The starting design was a nanobody set against CsgF, a curli production assembly/transport component from Flavobacteriales.

Target sequence: MKTSGIIVFLLTVSFFSAQNIKIQIADLPKDRVEGYNQSFFCLVGALKKSDKNQASRLISDQLKADNSDLLIQNLSGGISFERKMKMHQTGTIEIDGVMYPAVQYKYEADSSVSPTDIITVVFQNDGKIKKIIPYYSK

Starting nanobody: QLQLVESGGGLVQAGGSLRLSCTASGSMRVAGWFRQGPGKEREFVASINRNGDSIYYADSVKGRFTISRDNAKNTLYLQMNSLKSEDTAVYYCAAYYSGSPLSGDLHWGKGTRVTVSS

A model of the two together, with the target as the first chain:
Amino acid sequence: MKTSGIIVFLLTVSFFSAQNIKIQIADLPKDRVEGYNQSFFCLVGALKKSDKNQASRLISDQLKADNSDLLIQNLSGGISFERKMKMHQTGTIEIDGVMYPAVQYKYEADSSVSPTDIITVVFQNDGKIKKIIPYYSK
Amino acid sequence: QLQLVESGGGLVQAGGSLRLSCTASGSMRVAGWFRQGPGKEREFVASINRNGDSIYYADSVKGRFTISRDNAKNTLYLQMNSLKSEDTAVYYCAAYYSGSPLSGDLHWGKGTRVTVSS
């Protein structure tokens, strides 16, 4: 039991290659996912237009406290605002011991089975965006 | 955690030049310079993306300051020419870390003081 518990504990610890986060793929309630998607795509539209006021209404207070002038420039290095995106999968993510809902988006034209050019978005229960984690090619 | 260390500040006569450096403990994505003058709020100075093909300047420094980076050295630079007394401030380096994307946190240096005398 003690040895089995240690082995299971070690096997449940996952690392991201470029991101210190634990991701668990899981279904989320459909009505919540619809709200999450609406929030994300509204934010993408605001970012494309450089509309800081609209963007600030869709993001968490913690994310607002970061300097949003560089946030838009940083995200443009990993998000193509000109290509159409769609939901890829849903799940939960643990941040500092707290579980949050998350949705991954991919570009609609990407037909690969396991797309690498994805955007992981972490939401609060109120639908505001807590984090946006695009795949940065380099 | 990403650590940022600024250097190159000092005392300079109006019209003079200084070059600031910011050495990072790891790879930066978007990085930039901010400054805080006496009794003022911290303000944006310049920013540059990872590849160097997206660069922004505050209107007050356009044409006088040049931001650049050397990714092999994890270093950000600010070349400041034609300095004015209004440029007197503590200058801060700020950057997003390539190895910590989940927080979305902007990391900050401790600052380097620039004093421009008349």

All structures and binding outcomes described here were predicted by computer, not measured. Residues are numbered sequentially along each chain, not by an antibody scheme.

The nanobody sat mainly on one target helix. Its Val30, Phe34, Phe44, Ser47, Tyr96 and Leu106 gathered around target Leu70, while its Ser47 and Ser54 hydrogen-bonded to target Gln73. Farther out, binder Arg29 and Arg50 reached the target's C-terminal tail, and binder Pro101 and Leu102 met target Gln19 and Ile21.

The first variant, L106W, replaced a binder leucine that lay against target Asn67 and Leu70. Computed binding went down sharply, and the nanobody could no longer be placed with confidence. The indole ring was probably too large for the space beside the helix.

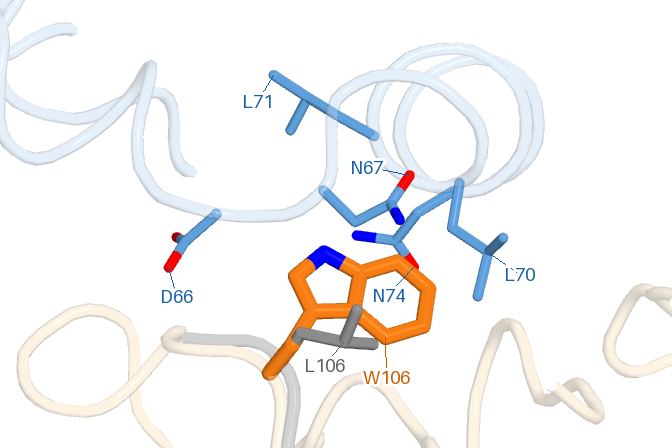
L106W laid onto the earlier pose, with the old side chain gray, the new one orange and target residues, including Asn67 and Leu70, blue. Each close-up shows one of several predicted models, with close polar atoms joined by dashes; some don't hold up in repeat predictions, and the text doesn't count them.

V30F put an aromatic ring where the binder's valine touched target Leu70, Gln73 and Asn74. This variant ranked far lower than the starting design. No reliable binding mode emerged, suggesting that the helix left little room at position 30.

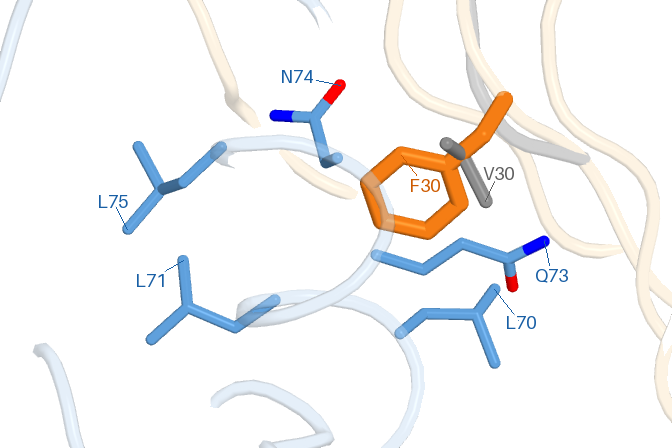
V30F overlaid on the earlier pose, near target Leu70, Gln73 and Asn74.

Binder Tyr96 rested on target Leu70, Leu71 and Asn74, and Y96N exchanged it for a short amide. Predicted affinity decreased greatly, and the arrangement of the complex became uncertain. Asparagine presumably could not cover the two leucines as the broad ring had.

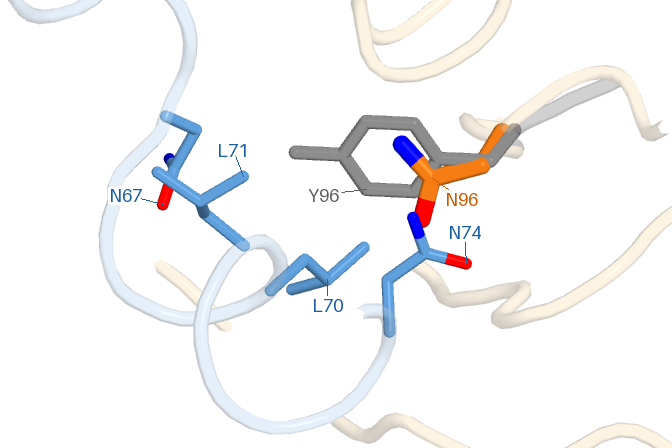
Y96N overlaid on the earlier pose, near target Leu70, Leu71 and Asn74.

R50D reversed the charge of a binder arginine that leaned on target Lys138 and hydrogen-bonded to its backbone. Computed binding was essentially unchanged, and the substitution was not kept. The aspartate made no lasting contact, so the arginine's hold on the tail seemed to contribute little.

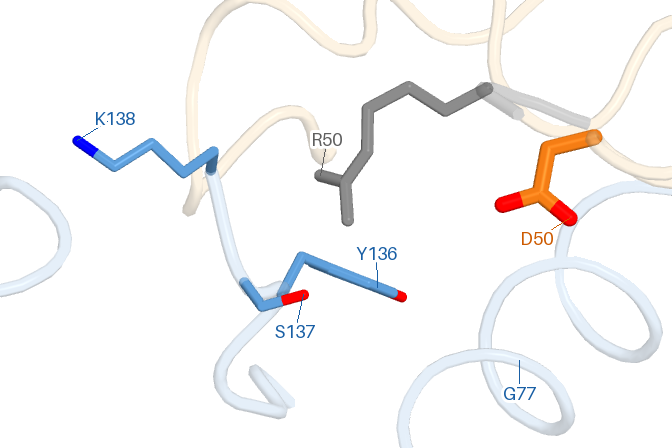
R50D with target Gly77, Tyr136, Ser137 and Lys138.

V30I added one carbon to the binder valine facing target Leu70, Gln73 and Asn74. The variant was predicted to bind far more weakly than the starting design. It had no dependable placement, a sign that even this small enlargement might crowd the helix.

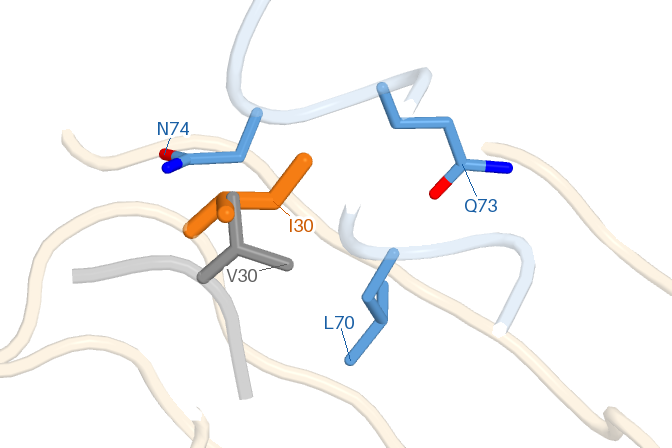
V30I beside target Leu70, Gln73 and Asn74.

G99Q gave a side chain to a binder glycine that had no consistent target contact. It ranked about level with the starting design, which was retained. Binder Gln99 only grazed target Gln19, but the nanobody shifted and its Leu102 gained contacts with target Asn74, Gly78 and Ile132. Binder Arg29 and Arg50 stopped packing against the tail, perhaps offsetting those gains.

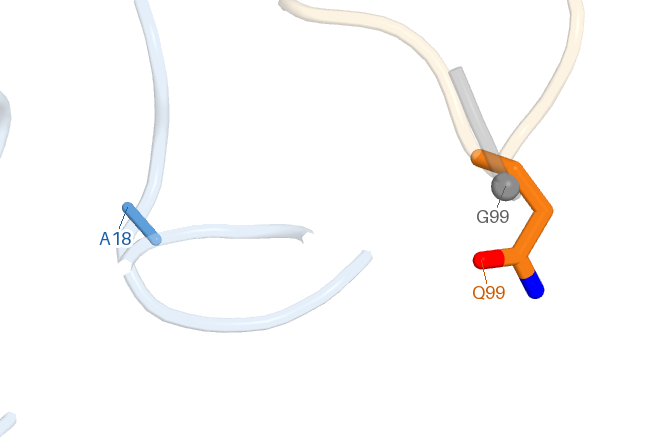
G99Q with target Ala18.

R50W placed tryptophan at the binder position that had met target Lys138. Predicted affinity decreased steeply, and no well-defined complex remained. Since aspartate had been tolerated here, the bulky ring was a likelier cause than the loss of arginine.

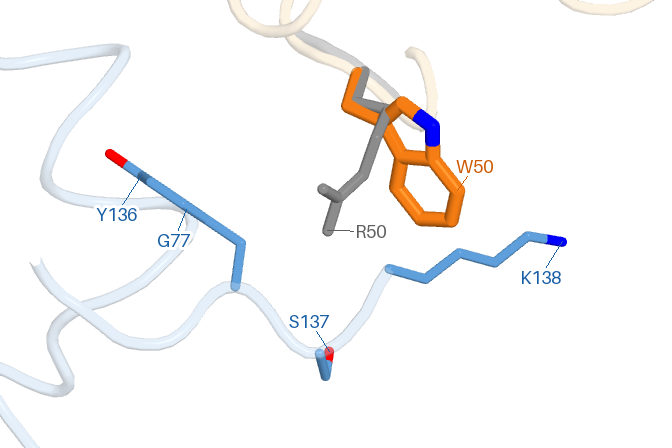
R50W overlaid on the earlier pose, near target Tyr136 and Lys138.

With V30L, the binder side chain against target Leu70, Gln73 and Asn74 became longer and branched farther from the backbone. Computed binding went far down, and the nanobody's position was uncertain. Phenylalanine, isoleucine and leucine differ in shape but are all larger than valine, which pointed to size as the problem.

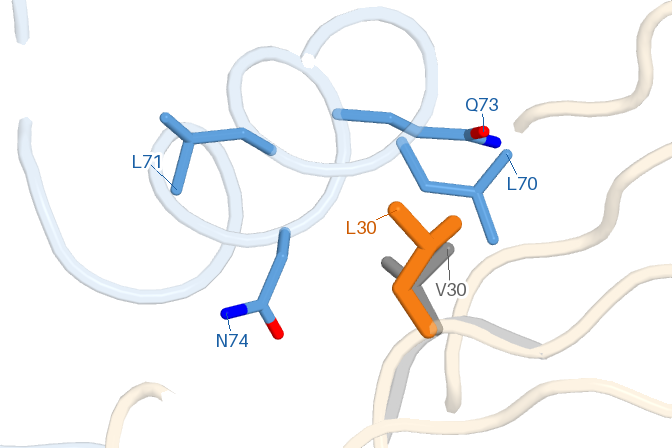
V30L overlaid on the earlier pose, near target Leu70, Gln73 and Asn74.

V30P offered the same three target residues a compact ring in place of valine. The variant ranked lower than the starting design. Proline kept all three contacts and binder Leu106 gained one with target Asp66, but binder Phe44 and Ser47 came away from target Leu70. Proline's constrained backbone may have disturbed the surrounding fit.

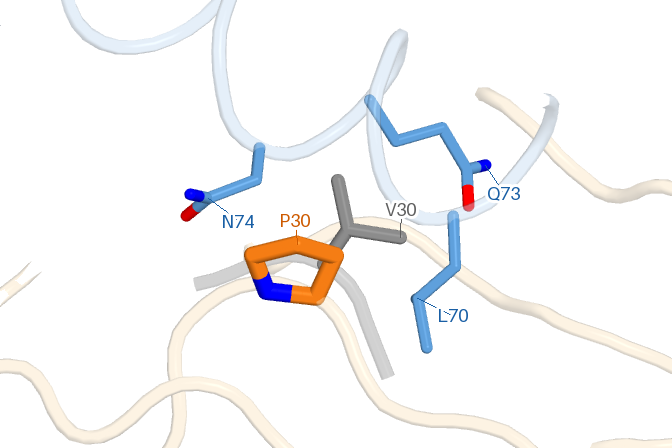
V30P beside target Leu70, Gln73 and Asn74.

V30A+L102F shortened that same helix-facing valine and enlarged the binder leucine that touched target Ile21. Predicted affinity hardly moved, and the pair was not adopted. Binder Ala30 touched only target Asn74, while binder Phe102 met target Ala18, Ile133 and Tyr135. Some packing on target Leu70 and Lys138 was lost elsewhere. Either both substitutions mattered little or their effects cancelled.

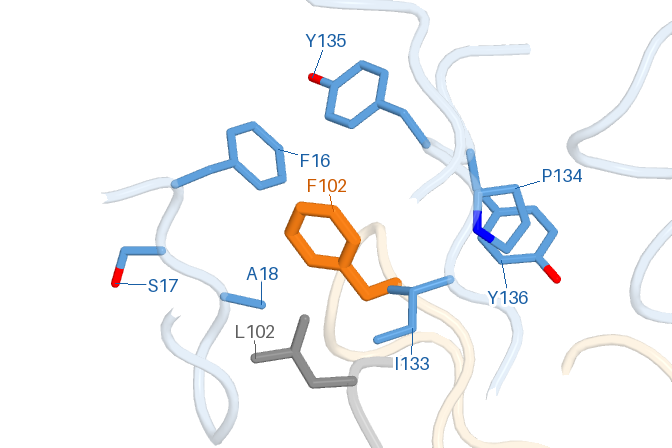
L102F with the old binder laid onto the new pose, near target Ala18, Ile133 and Tyr135.

R50W+D105E replaced the binder arginine beside target Lys138 and lengthened a binder aspartate that had no regular partner. The combination ranked far below the starting design and gave no trustworthy pose. R50W alone had done the same, so little could be learned about the glutamate.

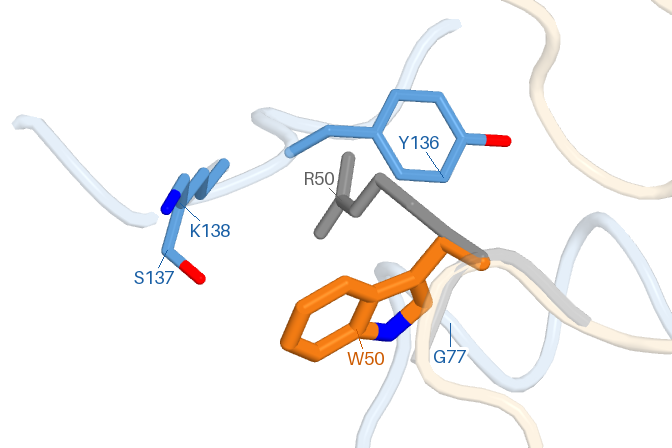
R50W from the double variant, overlaid on the earlier pose near target Tyr136 and Lys138.

S98A+G104T altered the binder's third complementarity-determining loop, where Ser98 had no stable contact and Gly104 brushed target Asp66 and Lys131. This variant was predicted to bind more tightly and became the best design so far. Binder Thr104 nestled against target Leu63, Leu71 and Ile132, and hydrogen-bonded to the Ile132 backbone through both its own backbone and its hydroxyl. The nanobody shifted, bringing its Pro101 onto target Pro134 and its Leu102 onto target Leu75 and Gly78, while its Arg29 and Arg50 lost their packing on the tail.

Threonine, with a methyl group and a hydroxyl, plausibly suited a hydrophobic patch bordered by exposed backbone. Binder Ala98 made no steady contact, but it could have influenced the loop's shape, so the gain belonged to the pair.

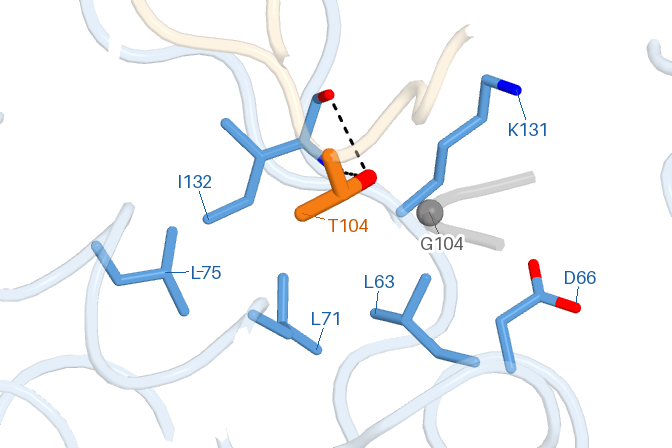
G104T among target Leu63, Leu71 and Ile132.

On this new background, S103T added a methyl group to a binder serine that touched target Pro134 and made a backbone hydrogen bond to target Asn74. Computed binding went up, and the substitution was carried forward. Binder Thr103 kept the Asn74 bond and added one to the backbone of target Ile132, while binder Tyr96 gained a bond to target Asn67. The branched side chain may have held its hydroxyl in a better orientation.

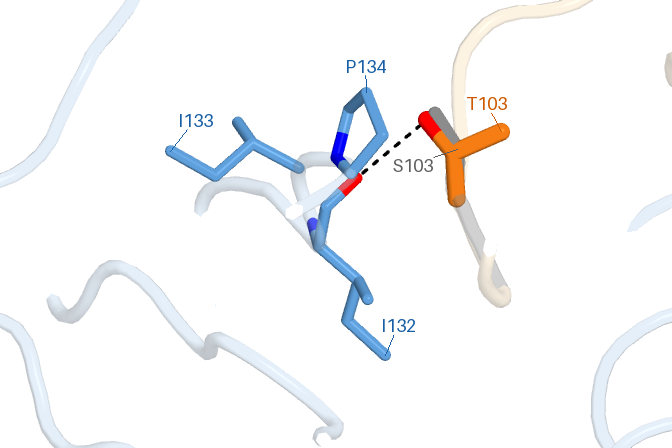
S103T beside target Ile132, Ile133 and Pro134.

T104F replaced the binder threonine that lay against target Leu63, Leu71 and Ile132 and hydrogen-bonded to target Asn67 and Ile132. It ranked far lower than the best design so far. In a shifted pose, the phenylalanine touched only target Lys131, and binder Pro101 and Leu102 lost packing as well. The ring apparently did not fit the threonine's site, and it had no hydroxyl to offer.

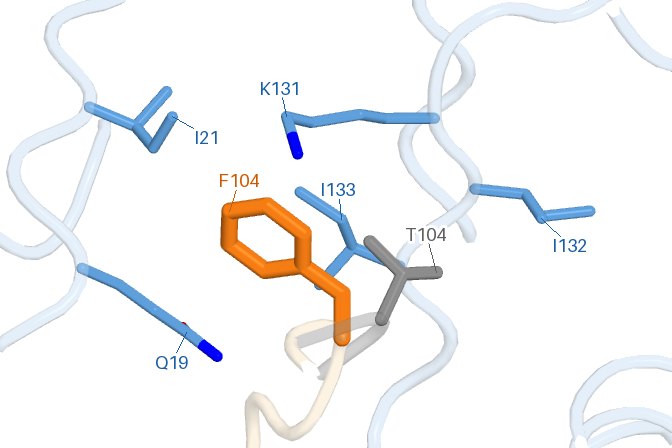
T104F with the old binder laid onto the new pose, near target Lys131 and Ile132.

V30A was then made alone on the best design so far, trimming the valine that contacted target Leu70, Gln73 and Asn74. Predicted affinity increased, and the alanine was kept. It still touched Gln73 and Asn74, and neighboring binder Arg29 now hydrogen-bonded to target Asn74 and lay against target Gly77. The gain came despite some losses, including the bond from binder Tyr96 to target Asn67 and a salt bridge from binder Asp105 to target Lys131.

A smaller side chain probably let this part of the nanobody settle closer to the helix. The earlier neutral result with V30A may have reflected the accompanying L102F or the different starting pose.

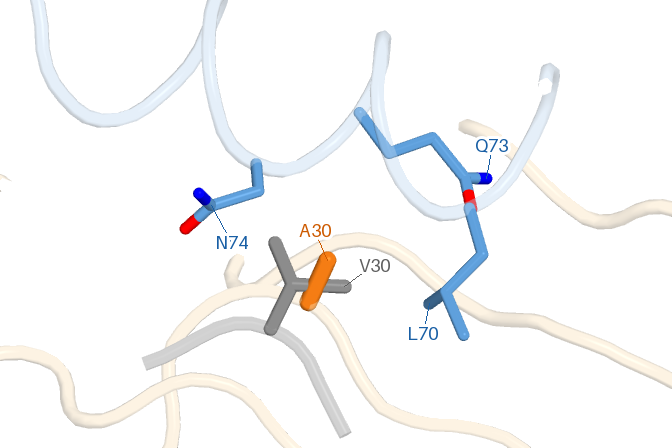
V30A beside target Leu70, Gln73 and Asn74.

T104D introduced a negative charge where the binder's threonine met target Leu63, Leu71 and Ile132. The variant was predicted to bind much more weakly than the best design so far. Aspartate formed a salt bridge with target Lys131 but gave up the threonine's packing and hydrogen bonds, and the nanobody moved. Burying a carboxylate among hydrophobic residues is costly, and the ion pair seemed a poor replacement.

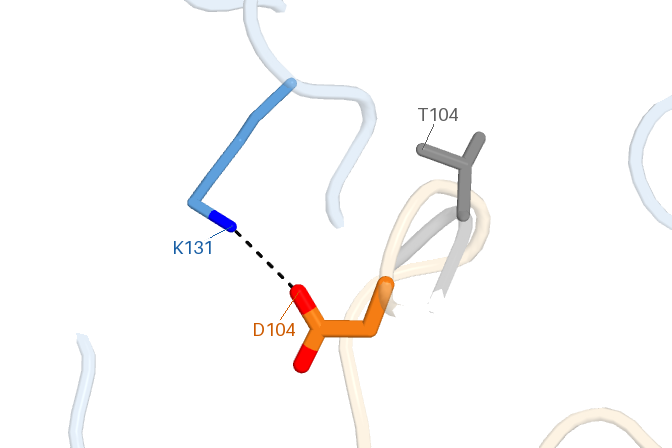
T104D with the old binder laid onto the new pose, near target Lys131.

L102W enlarged the binder leucine that by now rested on target Gly78, Ile79, Ile119 and Ile132. Computed binding went down, so leucine stayed. The tryptophan reached target Phe40, Val44 and Met85 and hydrogen-bonded to target Tyr107, but the pose shifted and binder Arg29 and Ser47 lost contacts with the helix. Accommodating the ring likely cost more than its new contacts returned.

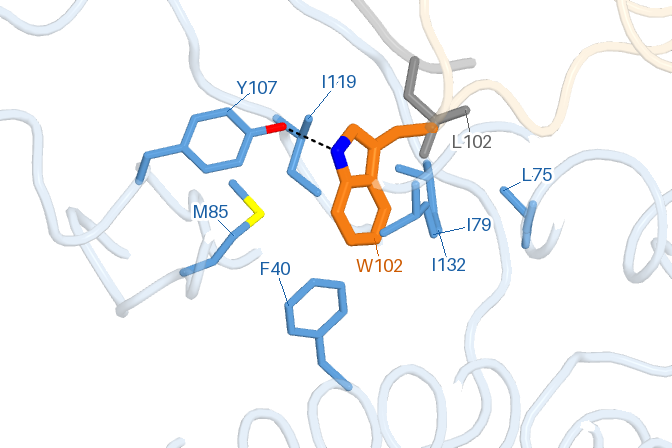
L102W among target Phe40, Ile79, Met85, Tyr107, Ile119 and Ile132.

The best design overall carried V30A+S98A+S103T+G104T. It ranked far higher than the starting design, and its interface was predicted with confidence.

Final nanobody: QLQLVESGGGLVQAGGSLRLSCTASGSMRAAGWFRQGPGKEREFVASINRNGDSIYYADSVKGRFTISRDNAKNTLYLQMNSLKSEDTAVYYCAAYYAGSPLTTDLHWGKGTRVTVSS

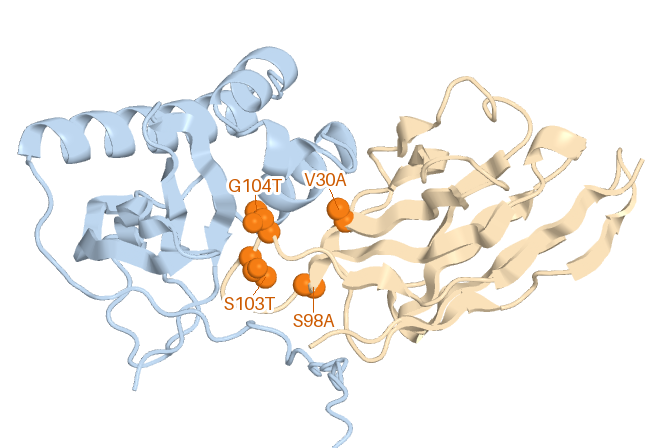
The whole final complex, with the target pale blue, the binder pale orange and side chains that differ from the start as orange spheres.

The predictions favored a binder that held two neighboring surfaces of CsgF. On the helix around target Leu70, Gln73 and Asn74, they favored an aromatic ring at binder position 96, leucine over tryptophan at 106 and a small alanine at 30. Binder Phe34 added packing there, while binder Arg29, Ser47 and Ser54 supplied hydrogen bonds. At the strand containing target Ile132, they favored threonines at binder positions 103 and 104, both bonding to the target backbone, with leucine at 102 covering the adjacent hydrophobic surface.

The choices to avoid in the binder, by the same predictions, were proline or anything larger than valine at 30, asparagine at 96, phenylalanine or aspartate at 104, and tryptophan at 50, 102 or 106. Modest side chains that fitted closely and paired with the target's backbone did more for predicted affinity than large new rings or a new salt bridge.